A tryptophan on one of the target's helices is the most distinctive residue of this site, which also takes in leucines, alanines, several charged side chains and two stretches of loop. The target is a tetratricopeptide repeat protein from Zoogloea sp., possibly just one domain of it, and the binder is a nanobody. All structures and binding outcomes here come from computation, not measurement.

Target sequence: LSLSLDNLGQVAWARGALDEAETAYRESLDLRRQLAASGPDLPGAQDDLGYSLILLGLVEALRGELGLLREAETVLGALVRRFPDNPGYRAHWEQSKAALSAANDGPPAAGTSPA

Starting nanobody: QVQLQESGGGLVAAGGSLRLSCAASGNTSSINLMGWYRQAPGKERELVASIFSNGDTNYADSVKGRFTISRDNAKNTVYLAMASLKPEDTAVYYCAAYKMGSYSGGRYVPSLTRYWGQGTQVTVSS

Predicted structure:
Amino acid sequence: LSLSLDNLGQVAWARGALDEAETAYRESLDLRRQLAASGPDLPGAQDDLGYSLILLGLVEALRGELGLLREAETVLGALVRRFPDNPGYRAHWEQSKAALSAANDGPPAAGTSPA
Amino acid sequence: QVQLQESGGGLVAAGGSLRLSCAASGNTSSINLMGWYRQAPGKERELVASIFSNGDTNYADSVKGRFTISRDNAKNTVYLAMASLKPEDTAVYYCAAYKMGSYSGGRYVPSLTRYWGQGTQVTVSS
Repeated sequence: LSLSLDNLGQVAWARGALDEAETAYRESLDLRRQLAASGPDLPGAQDDLGYSLILLGLVEALRGELGLLREAETVLGALVRRFPDNPGYRAHWEQSKAALSAANDGPPAAGTSPA
Repeated sequence: QVQLQESGGGLVAAGGSLRLSCAASGNTSSINLMGWYRQAPGKERELVASIFSNGDTNYADSVKGRFTISRDNAKNTVYLAMASLKPEDTAVYYCAAYKMGSYSGGRYVPSLTRYWGQGTQVTVSS
């Protein structure tokens, strides 16, 4: 169910339908939080939670809210510290950091853009 | 590699109107969202208006009914028509454009890449 909701949200996100994306991603996040709470030592549940936080967090970042992306970075960072050789966990963690960096960038100083 | 070219700022009396435009050039094929932010001296930057390629718009409460955003998708250009201007609208206005995904290994991956214009000053005198 959560994967179907993520796919629905992704289609909406790609079309720019933010309200639809938010609805699907929030429902998926709620499910992932329940699963993580019922199995707190399961790294797969933490990884799924972190990814769901990224998805909804992107929608909220466009609205100026960074809390979910920061939570994603925290959850996934802890997971990478526990399992440093897992490339999937690291990929999601890097994704969370890239999203935070993009959301935090302000306009460049006058006459200069980072290359 | 996207460049944003803003125009239309300036000095205007309270109650007056201005129209800003912002043209995106370069690799524009995956730009989904364009919009305007503003920053007054000593204030945080705030979203003013945004528009998606499908036409959906968002406005800050402080500008609803006075400002109108529109987009020409063929030209990757966004316009902000500002009417009934007030001194509190005085700010540097920044165009922003977003790529909201990329392909990796043939899969679409939601992401965010943001590009900024250099800013244009709008000054509203009382």

Numbering is sequential along each chain and follows no antibody scheme. At the start, the binder's CDR3 loop covers target Q10, W13, A14, L55, L58 and L62. CDR1 reaches target A14 and L62, CDR2 meets G16 and L18, and the framework rests against the target loop around P107.

What happens when P110S and R114Y are made together in the binder's CDR3? Predicted binding is reduced, so the starting design remains the running best. P110 originally lies against target Q10, W13 and L55, while R114 hydrogen-bonds to the backbone of target A102 and A103. The variant cannot be placed reliably. Serine lacks proline's rigid nonpolar ring and tyrosine lacks arginine's array of hydrogen-bond donors, so either could be responsible.

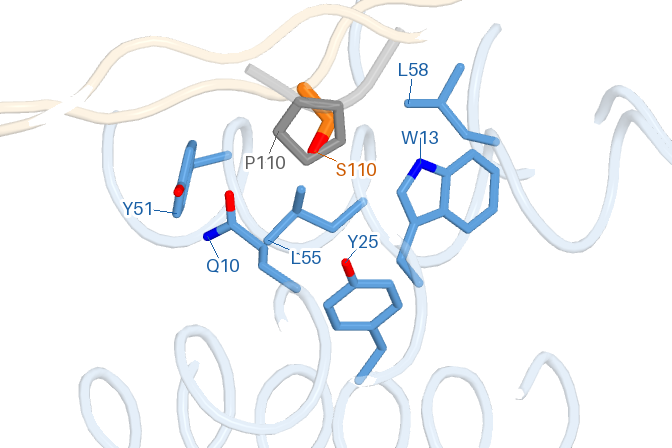
P110S with target Q10, W13, Y25, Y51, L55 and L58; close-ups show the old side chain gray, the new one orange and target residues blue. Throughout, dashed lines are the polar contacts of just the one model drawn; the text goes by what most predictions agree on, which may be fewer bonds.

How does the binder fare with L33N in CDR1 and R107Q in CDR3? Predicted binding is improved, and both substitutions are carried forward. N33 touches target L62 as leucine did, and neither residue at binder position 107 makes a lasting contact. The binder shifts: F52 gains target W13, while P110 leaves target Q10 and W13 and reaches Y51. The new seating may explain the gain, but neither substitution can be credited alone.

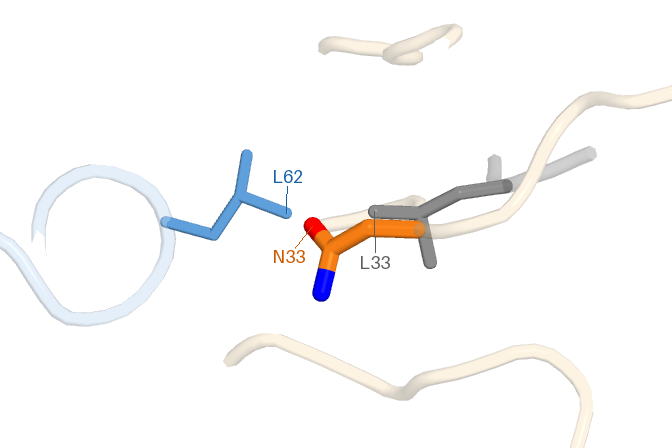
L33N beside target L62.

What follows from pairing P110A with L112Y in CDR3? Predicted binding is greatly reduced. In the running best, P110 nestles among target Y51, I54, L55 and Q95, and L112 meets target L62, A102 and A103. No dependable pose emerges for the variant. Alanine may loosen the loop, or tyrosine may crowd a surface that suits leucine.

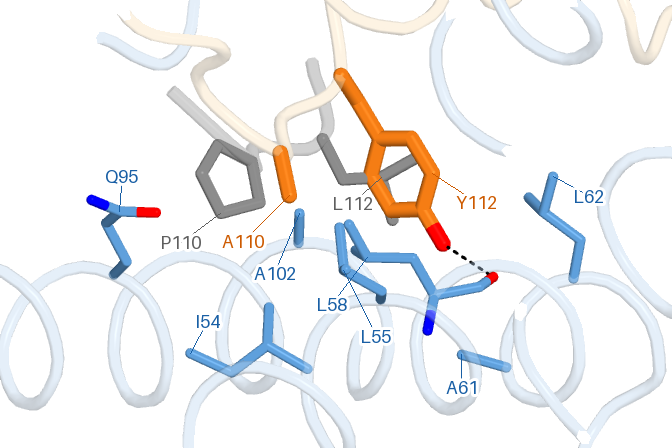
L112Y and P110A with target I54, L55, L58, A61, L62, Q95 and A102.

What if phenylalanine enters both CDR1 and CDR2, through N32F and D56F? This round leaves predicted binding greatly reduced. Beforehand, N32 touches target W13 and D56 sits near the like charge of target D19. Removing that charge might seem helpful, but the variant finds no convincing placement. One or both rings may be too bulky.

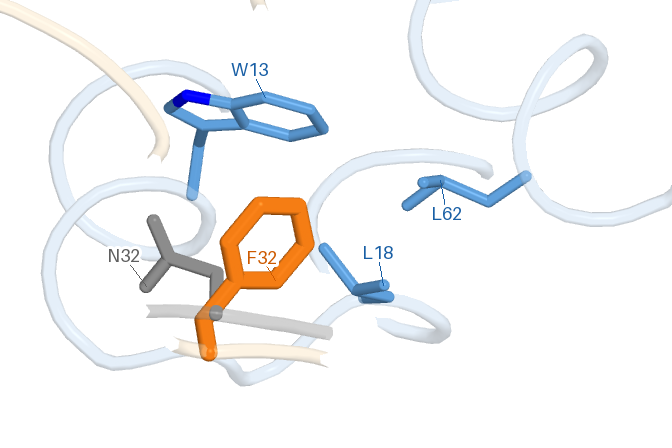
N32F with target W13, L18 and L62.

What does Y108L do by itself in CDR3? It reduces predicted binding. Leucine keeps tyrosine's contact with target Q10, but elsewhere binder F52, M100 and P110 lose target W13, L58 and I54 respectively, although other contacts form. The broad tyrosine side chain may help hold the surrounding interface in place.

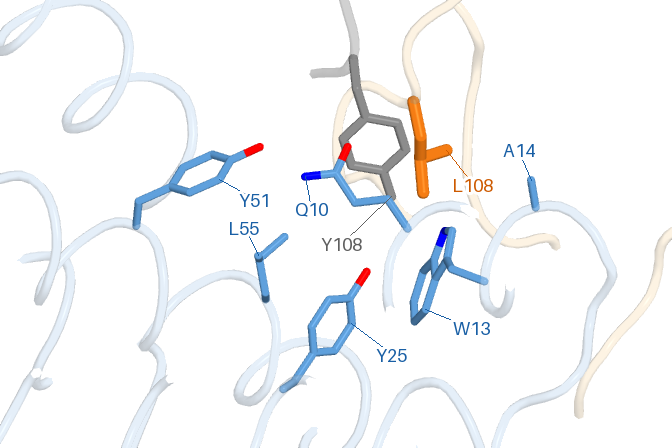
Y108L with target Q10, W13, A14, Y25, Y51 and L55.

How does a negative charge in CDR2, from N58D, affect the design? Predicted binding is reduced. N58 only grazes target L62 and R63. In a shifted pose, D58 forms a salt bridge with target R63 and touches L18, but it also comes close to the target's acidic D19. That repulsion, along with binder F52 losing target W13 and L62, plausibly outweighs the bridge.

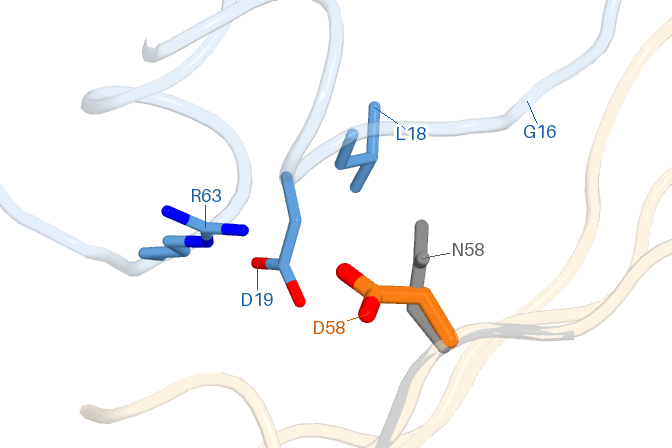
N58D with target G16, L18, D19 and R63, the old binder laid onto the new pose.

What comes of P110L alone in CDR3? Predicted binding is sharply reduced. Proline's fit against target Y51, I54, L55 and Q95 gives way to a complex with no trustworthy pose. Since leucine is also nonpolar, proline's compact shape or its restraint on the backbone probably matters, which agrees with the serine and alanine rounds.

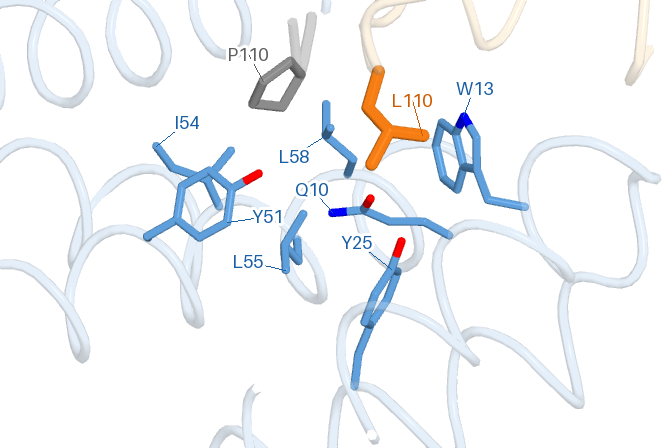
P110L with target Q10, W13, Y25, Y51, I54, L55 and L58.

How does CDR3 respond to Y108V? Predicted binding is greatly reduced. Tyrosine rests on target Q10, whereas the valine variant cannot be positioned with any certainty. Valine is shorter than leucine and branches next to the backbone, so it may be an even poorer stand-in for the ring.

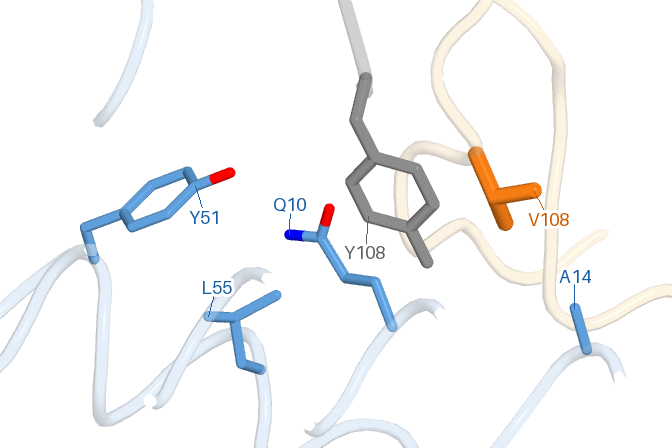
Y108V with target Q10, A14, Y51 and L55, the variant laid onto the earlier design's pose.

What results from N32S in CDR1 together with L112Y in CDR3? The pair greatly reduces predicted binding. The original N32 touches target W13, and L112 touches target L62, A102 and A103; the variant has no reliable arrangement to compare. Both designs containing L112Y fare badly, which casts suspicion on it without isolating it.

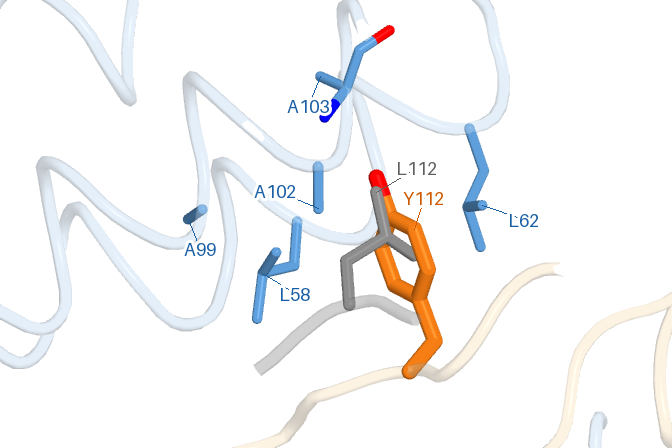
L112Y with target L58, L62, A99, A102 and A103.

What if N33G removes a CDR1 side chain altogether? Predicted binding is improved, and this becomes the running best. N33's contact with target L62 disappears, and glycine makes no steady contact of its own. The binder resettles, with framework Y37 hydrogen-bonding to the backbone of target L62 and the M100 backbone bonding to target W13. The benefit seems indirect, perhaps coming from extra room or flexibility.

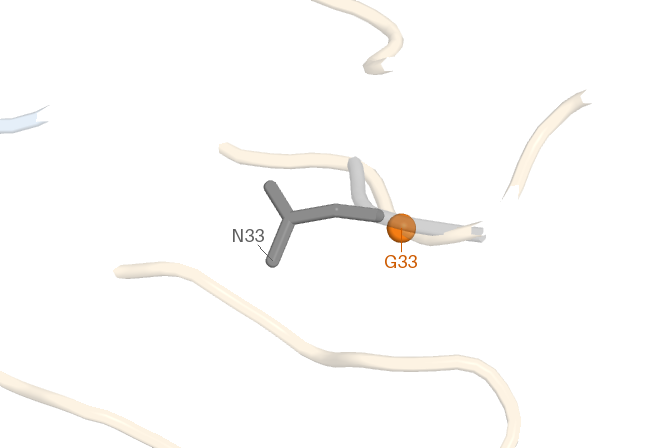
N33G, with the old binder laid onto the new pose and no target residue near enough to draw.

What is the effect of N32L, next door in CDR1? Predicted binding is greatly reduced. N32 just brushes target A14, while leucine settles against target W13. However, the hydrogen bonds just gained by binder Y37 and M100 both vanish. An appealing local nonpolar contact may therefore come at the expense of the wider fit.

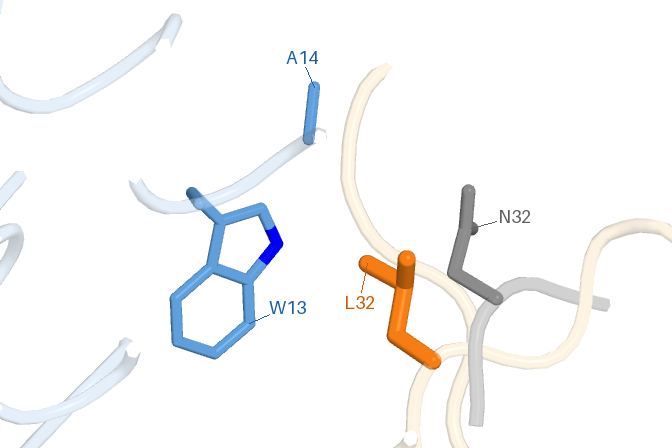
N32L with target W13 and A14.

What does removing a hydroxyl from CDR3 with Y98F do? Predicted binding is essentially unchanged, and the running best keeps tyrosine. Either ring lies against target L62, suggesting that the ring supplies the contact and the hydroxyl adds little.

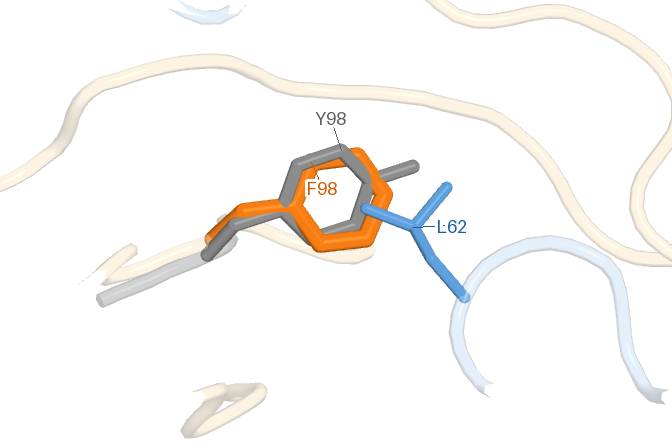
Y98F beside target L62.

How does N58D fare in CDR2 now that the binder carries G33? Predicted binding is greatly improved, and D58 joins the running best. N58's hydrogen bond to target D19 is exchanged for a salt bridge with target R63 and contact with L18, this time without a close approach to D19. Nearby, binder N54 and D56 gain hydrogen bonds to the target backbone at G16, L18 and D19. The two N58D variants differ only at position 33, so glycine apparently permits a seating in which the charge pays off.

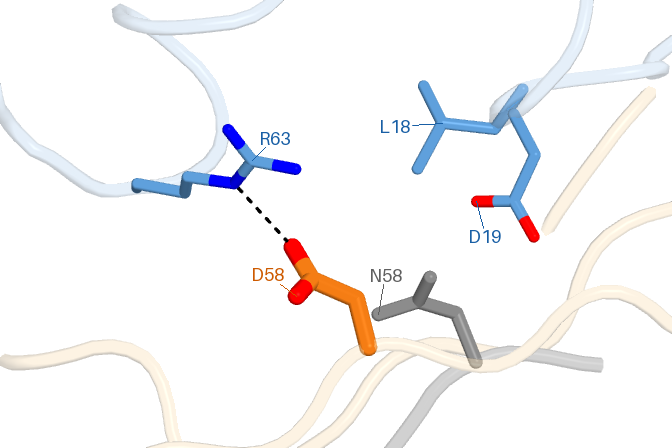
N58D with target L18, D19 and R63.

What happens when CDR3 receives both Y98G and Y108F? Predicted binding is strongly reduced. Glycine gives up Y98's contact with target L62, and the ring at 108 moves from target A14 to Q10. The pose shifts, and binder N54 loses target G16 and A17. The missing ring at 98 is a plausible cause, though Y108F may contribute.

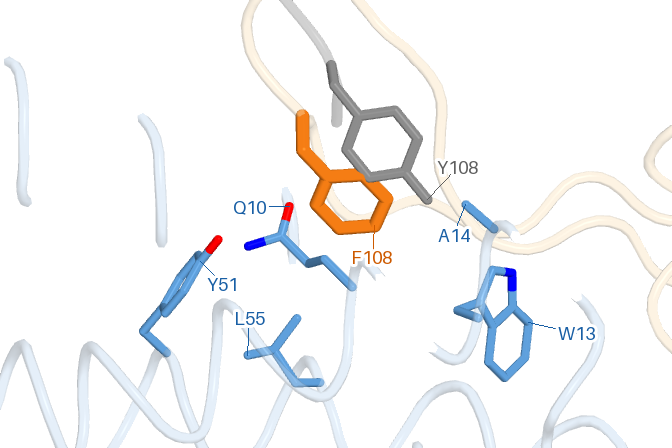
Y108F with target Q10, W13, A14, Y51 and L55.

Where do D58Y in CDR2 and S111V in CDR3 leave the design? Its predicted binding is greatly reduced. Tyrosine touches target R63 but cannot replace aspartate's salt bridge, and the recently gained hydrogen bonds of binder N54 and D56 are lost. V111 retains serine's backbone hydrogen bond to target W13. The contacts point toward D58Y, although the pairing prevents a firm assignment.

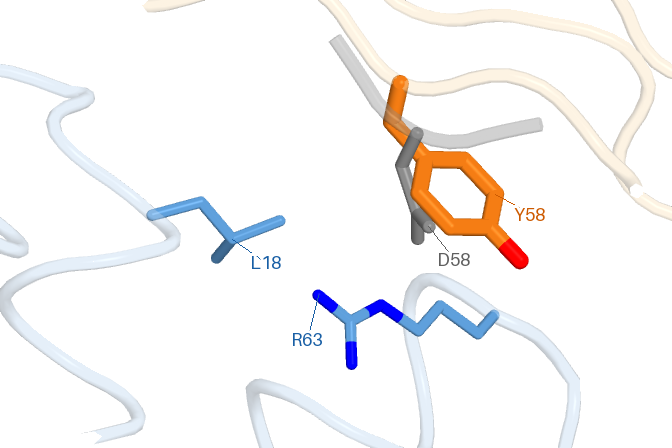
D58Y with target L18 and R63.

What do G101L and R114Y do together in CDR3? They reduce predicted binding. G101 scarcely reaches target W13, whereas leucine meets target A14. R114's hydrogen bond to the backbone of target A103 is replaced by a tyrosine bond to the backbone of A61 and contact with A102. Meanwhile binder N54 loses its bond to target G16, and D58 leaves target L18. Disturbing CDR2 may cost more than the new contacts return.

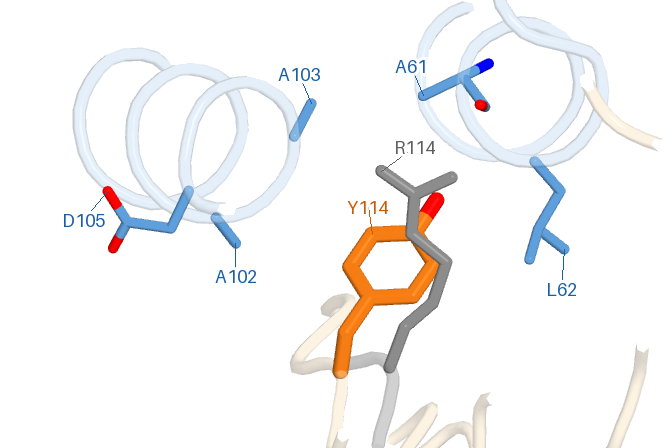
R114Y with target A61, L62, A102, A103 and D105.

What does S111A change in CDR3? Predicted binding stays about the same, so serine is retained. Both residues hydrogen-bond to target W13 through their backbone, which probably explains why the side-chain hydroxyl is dispensable.

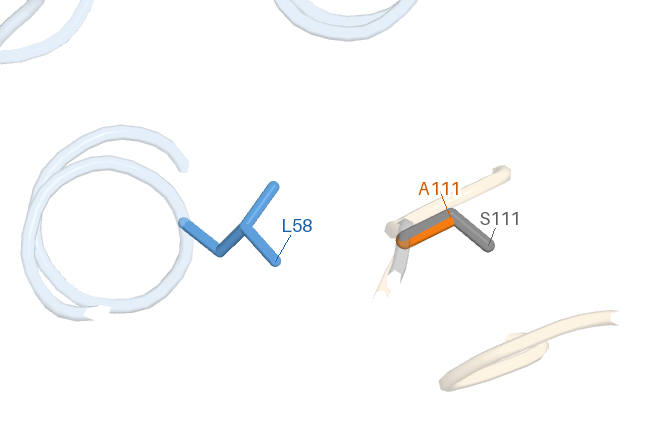
S111A with target L58.

The best design overall carries L33G, N58D and R107Q, and its predicted binding is greatly improved over the start, with a confidently modelled interface.

Final nanobody: QVQLQESGGGLVAAGGSLRLSCAASGNTSSINGMGWYRQAPGKERELVASIFSNGDTDYADSVKGRFTISRDNAKNTVYLAMASLKPEDTAVYYCAAYKMGSYSGGQYVPSLTRYWGQGTQVTVSS

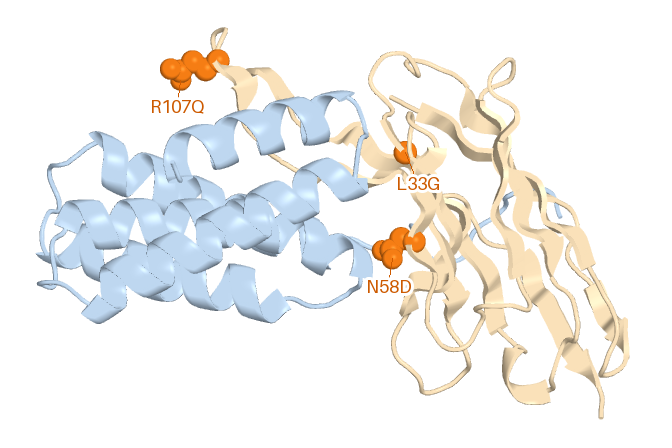
The whole final complex, with the target pale blue, the binder pale orange and side chains that differ from the start as orange spheres.

The predictions favor a binder that covers the target's nonpolar surface around W13, L18, L55 and L62. In CDR3, that means proline at 110, tyrosine rather than leucine or valine at 108, and an aromatic ring at 98, with or without its hydroxyl. Binder F52, M100 and L112 complete this cover, while framework R45, Y94 and W116 rest on target P107, though none of these is tested alone. Position 111 bonds through its backbone and accepts serine or alanine.

At the polar edge, the predictions favor aspartate at binder position 58, paired with target R63 and clear of target D19, and this helps only with glycine at 33 among the designs tried. They also favor keeping N32 and, less certainly, N54, D56 and R114, which all hydrogen-bond to the target backbone. The changes to avoid are replacing P110, trading Y108 for a smaller aliphatic residue and putting leucine at 32; paired substitutions also argue tentatively against new aromatic bulk at 32, 56, 58, 112 or 114.